Researcher: The target is an SH3 domain-containing protein from Actinomycetes: MAGSRVSRKVLRTVGMSLAAVGLAAGANLVTATAGSAAAAISCSGWGHSNKDAGEGYSKGTYALKTGPYAACGNVGGGQTYSGTHLYYHCYVINDYGNSWTYARIDGSSAAGWFSDDNLDDGGALAPC

The starting binder is a nanobody, numbered sequentially along its chain: EVQLVESGGGLVQAGGSLRLSCVASGIDIGNDLLAWYRQPPGNERDWVATIGGGRTVYADSVKGRFTVSRDNAKNTLYLQMNSLEPEDTATYYCWDKAYDIWGQGTLVTVSS

Computed backbone of the complex, before any changes:
Amino acid sequence: MAGSRVSRKVLRTVGMSLAAVGLAAGANLVTATAGSAAAAISCSGWGHSNKDAGEGYSKGTYALKTGPYAACGNVGGGQTYSGTHLYYHCYVINDYGNSWTYARIDGSSAAGWFSDDNLDDGGALAPC
Amino acid sequence: EVQLVESGGGLVQAGGSLRLSCVASGIDIGNDLLAWYRQPPGNERDWVATIGGGRTVYADSVKGRFTVSRDNAKNTLYLQMNSLEPEDTATYYCWDKAYDIWGQGTLVTVSS
Repeated sequence: MAGSRVSRKVLRTVGMSLAAVGLAAGANLVTATAGSAAAAISCSGWGHSNKDAGEGYSKGTYALKTGPYAACGNVGGGQTYSGTHLYYHCYVINDYGNSWTYARIDGSSAAGWFSDDNLDDGGALAPC
Repeated sequence: EVQLVESGGGLVQAGGSLRLSCVASGIDIGNDLLAWYRQPPGNERDWVATIGGGRTVYADSVKGRFTVSRDNAKNTLYLQMNSLEPEDTATYYCWDKAYDIWGQGTLVTVSS
């Protein structure tokens, strides 16, 4: 059916409809897995390991996140700018069907989740 | 309308080979990150392989037996599966990461 992707979907509505603008972020925040509810995003507990020798560059001013959602907190020292170089570890598909890469900023110990939409090459090739 | 359509599945004996195709329509797959996933009966969907960024990566369980490739002129992603084992029995799906779209799947059954 033409519904959402495997991911998403997720079904759907975010518990934080207020983040309608974060809705653009949150629009990818709506979806479908076992146990998913819009209010049930988790910013912790997402497993990761260094499975990918890939690397890429941030498209702009963004931040590494503590979990694979725009609503999660920022990792300290994890701010990027256009051209910031990142080493990729692996990706997840979040409960809204959006893919996020766990990555480390080159020259830094800062590591966290980064939206694949904000990476010049679309992010890691191997899932976590 | 954007679609990915897998084909080439079927019944094969262990040790045999199959080649799966994933034809895209409505988009140009170009240099997209494209992946194969599979869902064994009664189980969750598992990652198989990804091609993109000039590289190809494989799950450990298929490395050395499966080869992913693409033919941009035919707008098609391929999965060559050799030395098939009964554990490879699954519905195989292709995924275009940039568009977050999946095909409907093609069933591969490997008999012992």

Modeller: All structures and outcomes here are computed predictions, not measurements.

Researcher: What happens to binding if we go with V57A in the binder's CDR2?

Modeller: It is predicted to stay roughly unchanged. Val57 rests against the target's loop residues Leu125 and Ala126. The smaller alanine reaches only Leu125 and the pose shifts, at little apparent cost. The starting design remains the incumbent.

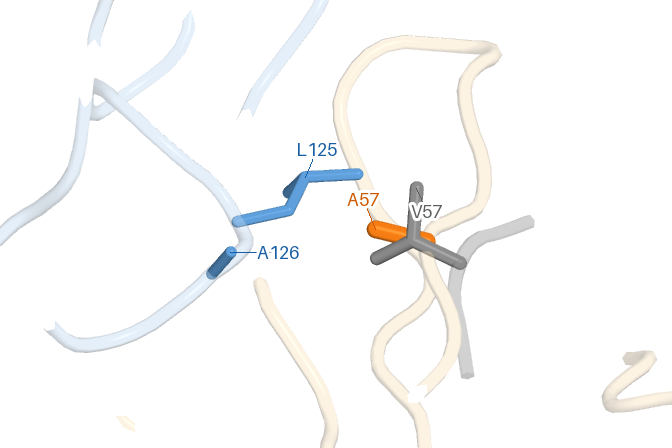
V57A near the target's Leu125 and Ala126, with the old side chain gray, the new one orange and target residues blue. In every panel, a dashed line is a polar contact in that particular model; only those that persist from model to model count as bonds in the text.

Researcher: Are G52L in CDR2 and Y99N and D100N in CDR3, together, an upgrade?

Modeller: No, a predicted downgrade, with no reliable pose. The binder's Gly52 grazes the target's Leu125, Tyr99 has no steady contact, and Asp100 forms a salt bridge with the target's Arg5. Crowding by leucine or loss of that bridge could matter, but this variant cannot separate them.

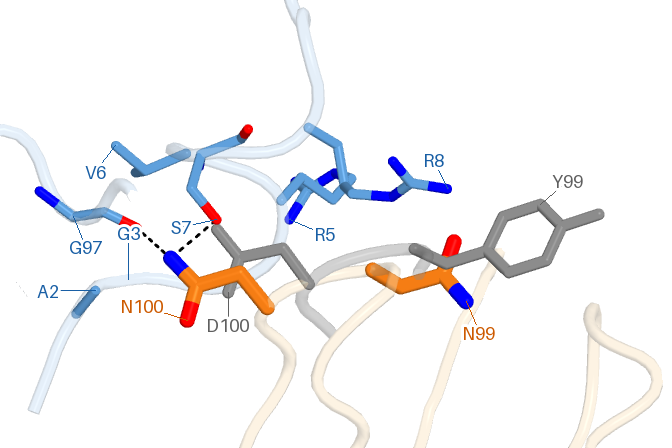
D100N and Y99N, with target residues including Arg5, Arg8 and Gly97.

Researcher: Does N31D in CDR1 weaken the interaction?

Modeller: No, the modelled interaction is essentially unaffected. Neither side chain touches the target consistently, so the added charge has no obvious partner. Asn31 stays.

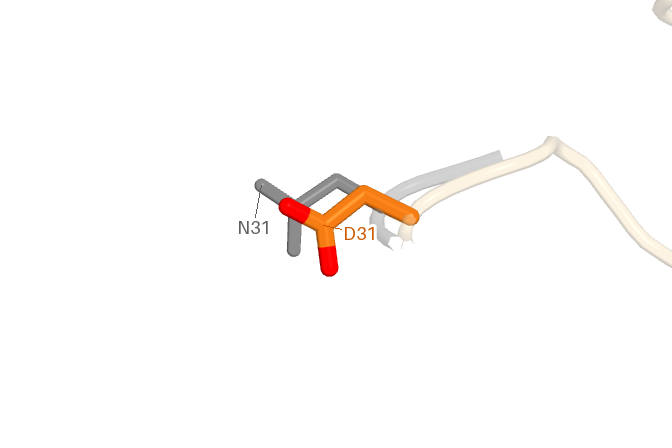
N31D, with no target residue close enough to draw.

Researcher: What does R55S in CDR2 do to binding?

Modeller: Predicted binding gets weaker. Arg55 pairs its charge with the target's Asp52 and lies against Leu125. Serine is short and neutral, probably unable to do either job, and the variant has no dependable pose.

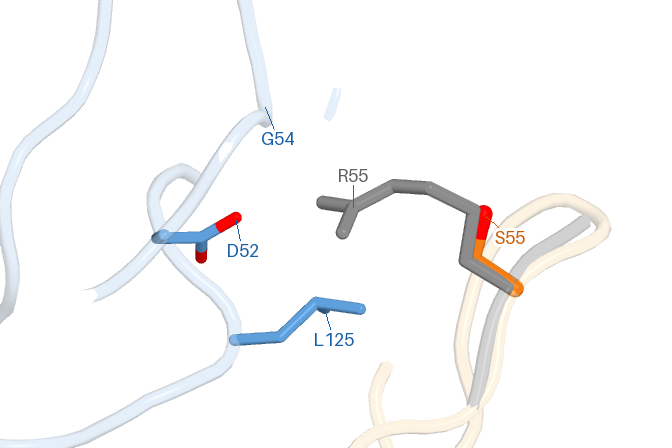
R55S laid onto the earlier pose, with the target's Asp52, Gly54 and Leu125.

Researcher: Is A98T in CDR3 an upgrade over the incumbent?

Modeller: Yes, a large predicted upgrade, and it becomes the incumbent. The pose shifts, but neither residue makes steady contact with the target, so contacts don't explain the gain. Branched threonine may influence the shape of CDR3.

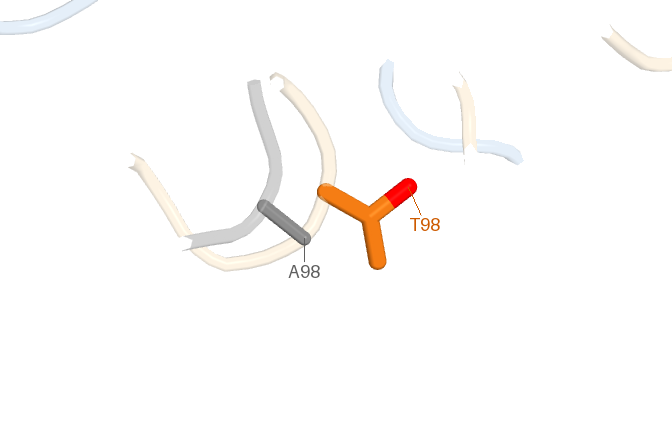
A98T, with no target residue within drawing range.

Researcher: Does Y99N on its own weaken the interaction?

Modeller: No, the interaction is predicted to tighten, so Asn99 joins Thr98 in the incumbent. Again the pose moves while the position stays out of steady contact, suggesting an indirect effect. The earlier triple variant shows how a useful change can be hidden by its companions or background.

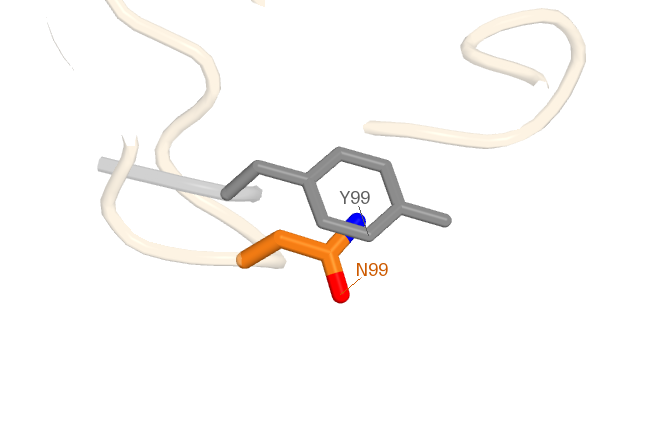
Y99N, with no target residue near enough to show.

Researcher: What happens if we go with K97W in CDR3?

Modeller: Predicted binding gets far weaker, and no convincing pose emerges. Lys97 lies against the target's Tyr91, forms a salt bridge with Asp116 in a helix, and hydrogen-bonds to the backbone of Gly122 and Ala124. A rigid, neutral tryptophan is unlikely to replace an amine serving so many partners.

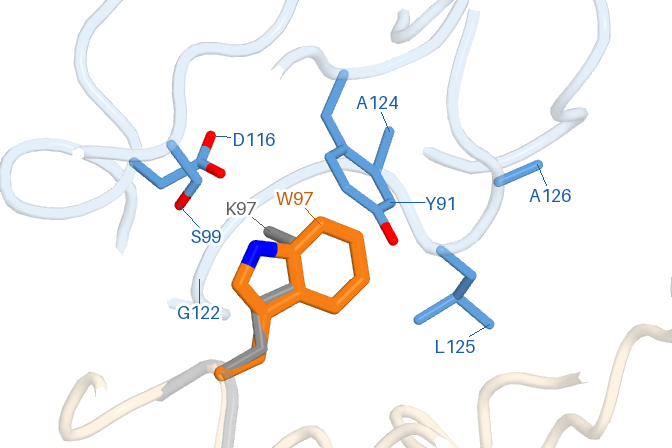
K97W laid onto the earlier pose, with target residues including Tyr91, Asp116, Gly122 and Ala124.

Researcher: Is combining L33K in CDR1 with W95S and K97Y in CDR3 an upgrade?

Modeller: No, a large predicted downgrade. Trp95 covers the target's strand residues Tyr91, Ile93 and Ser99, whereas serine only brushes Arg5. Tyr97 keeps the Tyr91 contact and gains a backbone hydrogen bond to Arg5, but loses lysine's polar partners. Lys33 retains leucine's contacts with the target's Gly122 and Leu125, adding a hydrogen bond to the Gly122 backbone. In the shifted pose, the binder's Asp100 also bridges to Arg5. These gains seem insufficient, though no single change can be blamed.

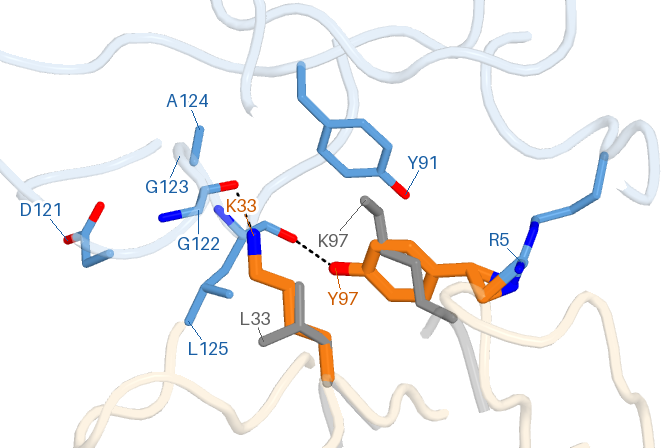
K97Y and L33K, with the old binder laid onto the new pose near the target's Arg5, Tyr91 and Asp121 to Leu125.

Researcher: Does V57A weaken the interaction on the current incumbent?

Modeller: Yes, here the prediction is weaker. Alanine again loses the target's Ala126, but this time the shift also breaks the binder's Arg55 bridge to Asp52 and its Trp95 contact with Ser99. Leu33 picks up the target's Gly123, apparently too little to compensate. Valine's value seems to depend on the surrounding pose, and it stays.

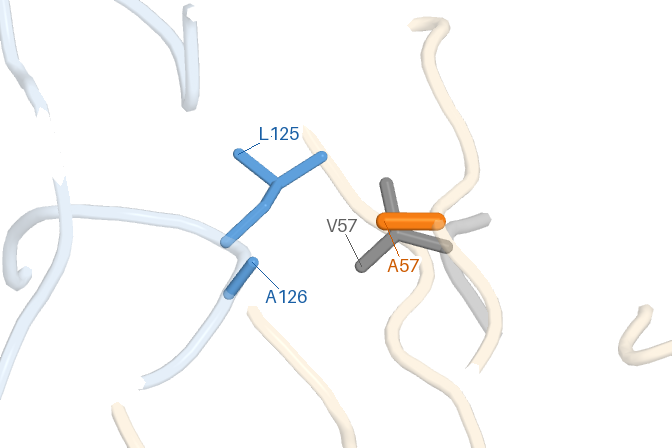
V57A beside the target's Leu125 and Ala126.

Researcher: What do L33R, G52D and R55W together do to binding?

Modeller: It is predicted to get far weaker, with no trustworthy pose. All three positions border the target's Leu125. Two gain charges beside that hydrophobic side chain, while tryptophan gives up the charge that pairs with the target's Asp52. Any of these could contribute.

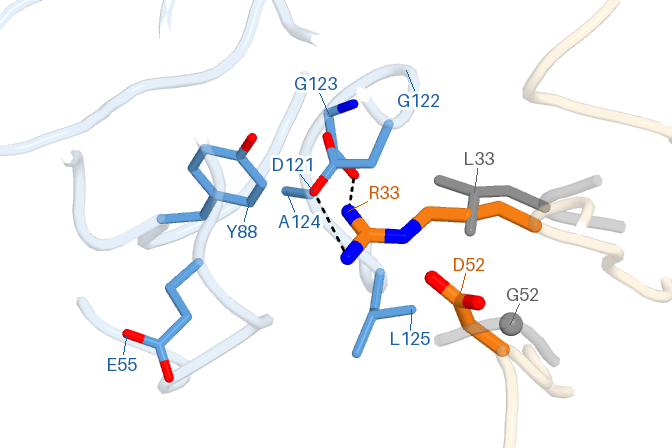
L33R and G52D, with target residues including Glu55, Tyr88 and Asp121 to Leu125.

Researcher: Is L33F alone an upgrade?

Modeller: No, it is a large downgrade in the prediction. Leucine touches the target's Gly122 and Leu125, while phenylalanine, in a shifted pose, keeps only Leu125. The ring seems to sit poorly against the loop in this background.

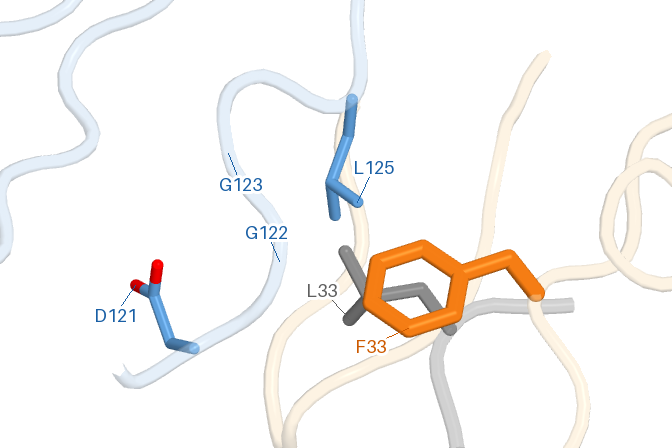
L33F with the target's Asp121, Gly122, Gly123 and Leu125.

Researcher: Does T50Q in CDR2 weaken the interaction?

Modeller: Yes, the predicted interaction is much weaker, and the pose becomes uncertain. Thr50 both hydrogen-bonds to the backbone of the target's Leu125 and nestles against that residue. Glutamine can hydrogen-bond too, but is probably too long for this spacing.

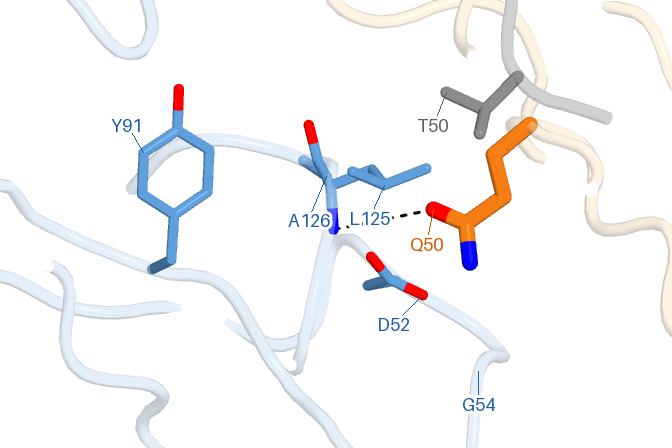
T50Q with target residues including Tyr91, Leu125 and Ala126.

Researcher: What happens to binding with L33K, G52F and K97R?

Modeller: Computed binding falls steeply. Lys33 hydrogen-bonds to the target's Gly122 backbone, and Phe52 meets Leu125. Arg97 keeps Tyr91, Asp116 and Ala124, but trades the Gly122 hydrogen bond for one to Ser99. As the pose shifts, the binder's Arg55 leaves Asp52 for Asp121 and the Gly123 backbone, and its Tyr37 and Trp95 both lose the target's Tyr91. That disruption may outweigh the new contacts, but cannot be assigned to one change.

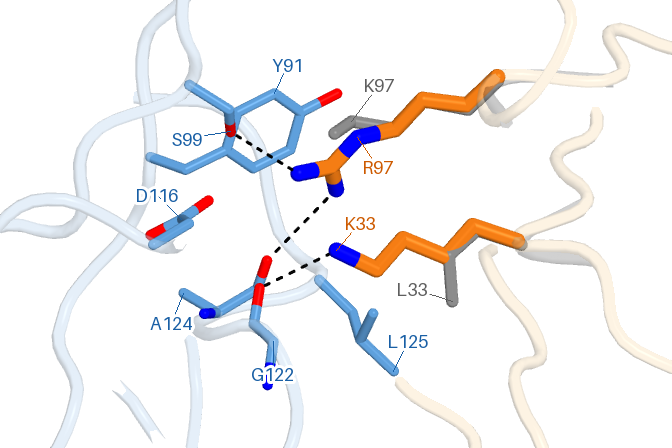
K97R and L33K, with the old binder laid onto the new pose near the target's Tyr91, Ser99, Asp116 and Gly122.

Researcher: Are D28T and L33F in CDR1, with D100N in CDR3, an upgrade?

Modeller: Yes, a predicted upgrade, and all three enter the incumbent. The pose shifts, and Phe33 now spreads across the target's Asp121, Gly122, Gly123 and Leu125, where glycines let a flat ring approach the backbone. Asp100 only skims the target's Gly97 and Asn98, whereas asparagine hydrogen-bonds to the Gly97 backbone. Position 28 has no steady contact either way. Since L33F alone fares badly, the credit belongs to the combination.

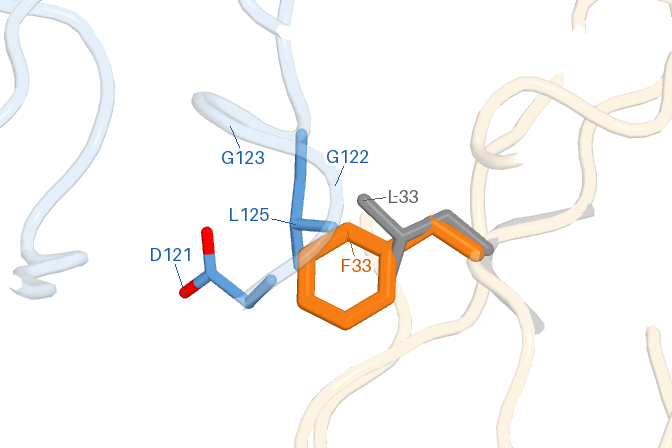
L33F alongside the target's Asp121, Gly122, Gly123 and Leu125.

Researcher: Does I51F in CDR2 weaken the interaction?

Modeller: No, it is essentially unaffected in the model, although the pose moves. Both residues only graze the target's Leu125, so the extra bulk appears to add nothing. Ile51 stays.

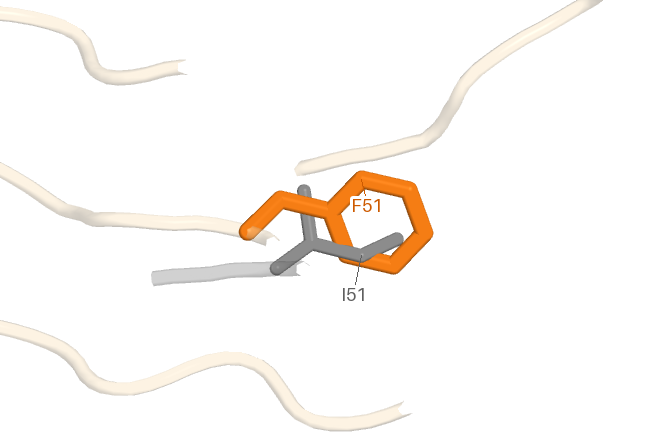
I51F, with no target residue close enough to appear.

Researcher: What happens if we go with F33E?

Modeller: Predicted binding is roughly unchanged. In a shifted pose, glutamate keeps the target's Gly122 and Leu125 but loses Gly123 and brings its negative charge near Asp121. The contacts don't explain why this costs so little, but the ring appears dispensable here. Phe33 stays.

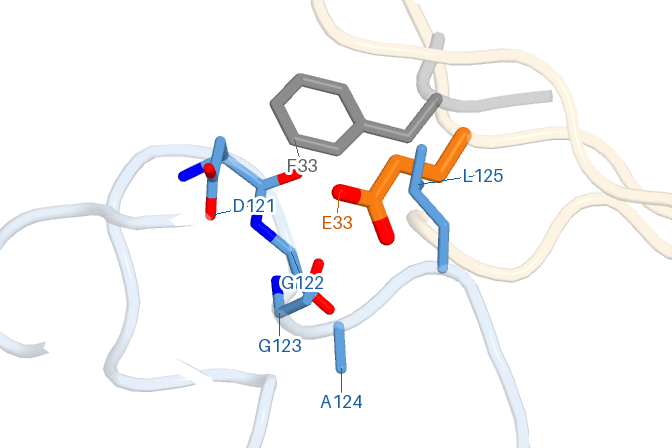
F33E with the target's Asp121 to Leu125.

Researcher: Which design comes out best overall?

Modeller: It carries D28T, L33F, A98T, Y99N and D100N, has a confidently modelled interface, and is predicted to bind far better than the start: EVQLVESGGGLVQAGGSLRLSCVASGITIGNDFLAWYRQPPGNERDWVATIGGGRTVYADSVKGRFTVSRDNAKNTLYLQMNSLEPEDTATYYCWDKTNNIWGQGTLVTVSS

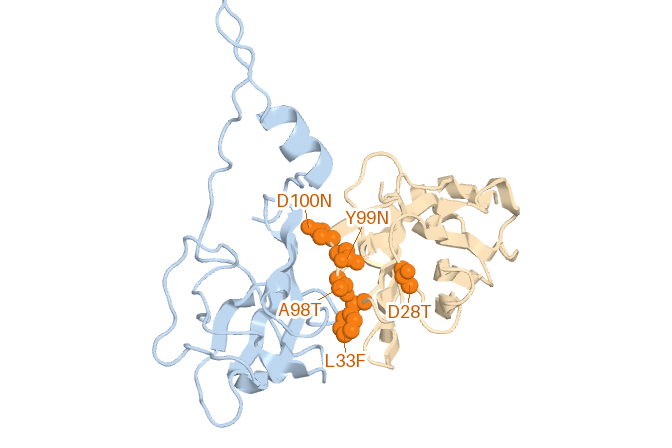
The final complex, with the target pale blue, the binder pale orange and side chains that differ from the start as orange spheres.

Researcher: What does this target want from a binder?

Modeller: The predictions favor a binder that wraps the target's loop from Asp121 to Pro127. On the binder, compact Thr50 hydrogen-bonds to the loop's backbone, Val57 leans on Leu125, and framework Trp47 covers Ala126 and Pro127. Position 33 also lines this loop, but its preferred side chain depends on the rest of the design.

They favor positive charges at two binder positions: Lys97 for the target's Asp116 and nearby backbone, and Arg55 for its Asp52. The target's strands are met by aromatics, with Trp95 over Tyr91 and Ile93 and framework Tyr37 hydrogen-bonded to Tyr91, though neither is changed in isolation. In CDR3, small polar Thr98 and Asn99 help without steady contact, while Asn100 reaches the target's Gly97.

They argue against a bulky aromatic at 97, a short neutral residue at 55, a longer side chain at 50, and combinations that gain new contacts while pulling the binder off the target's Tyr91 and Asp52.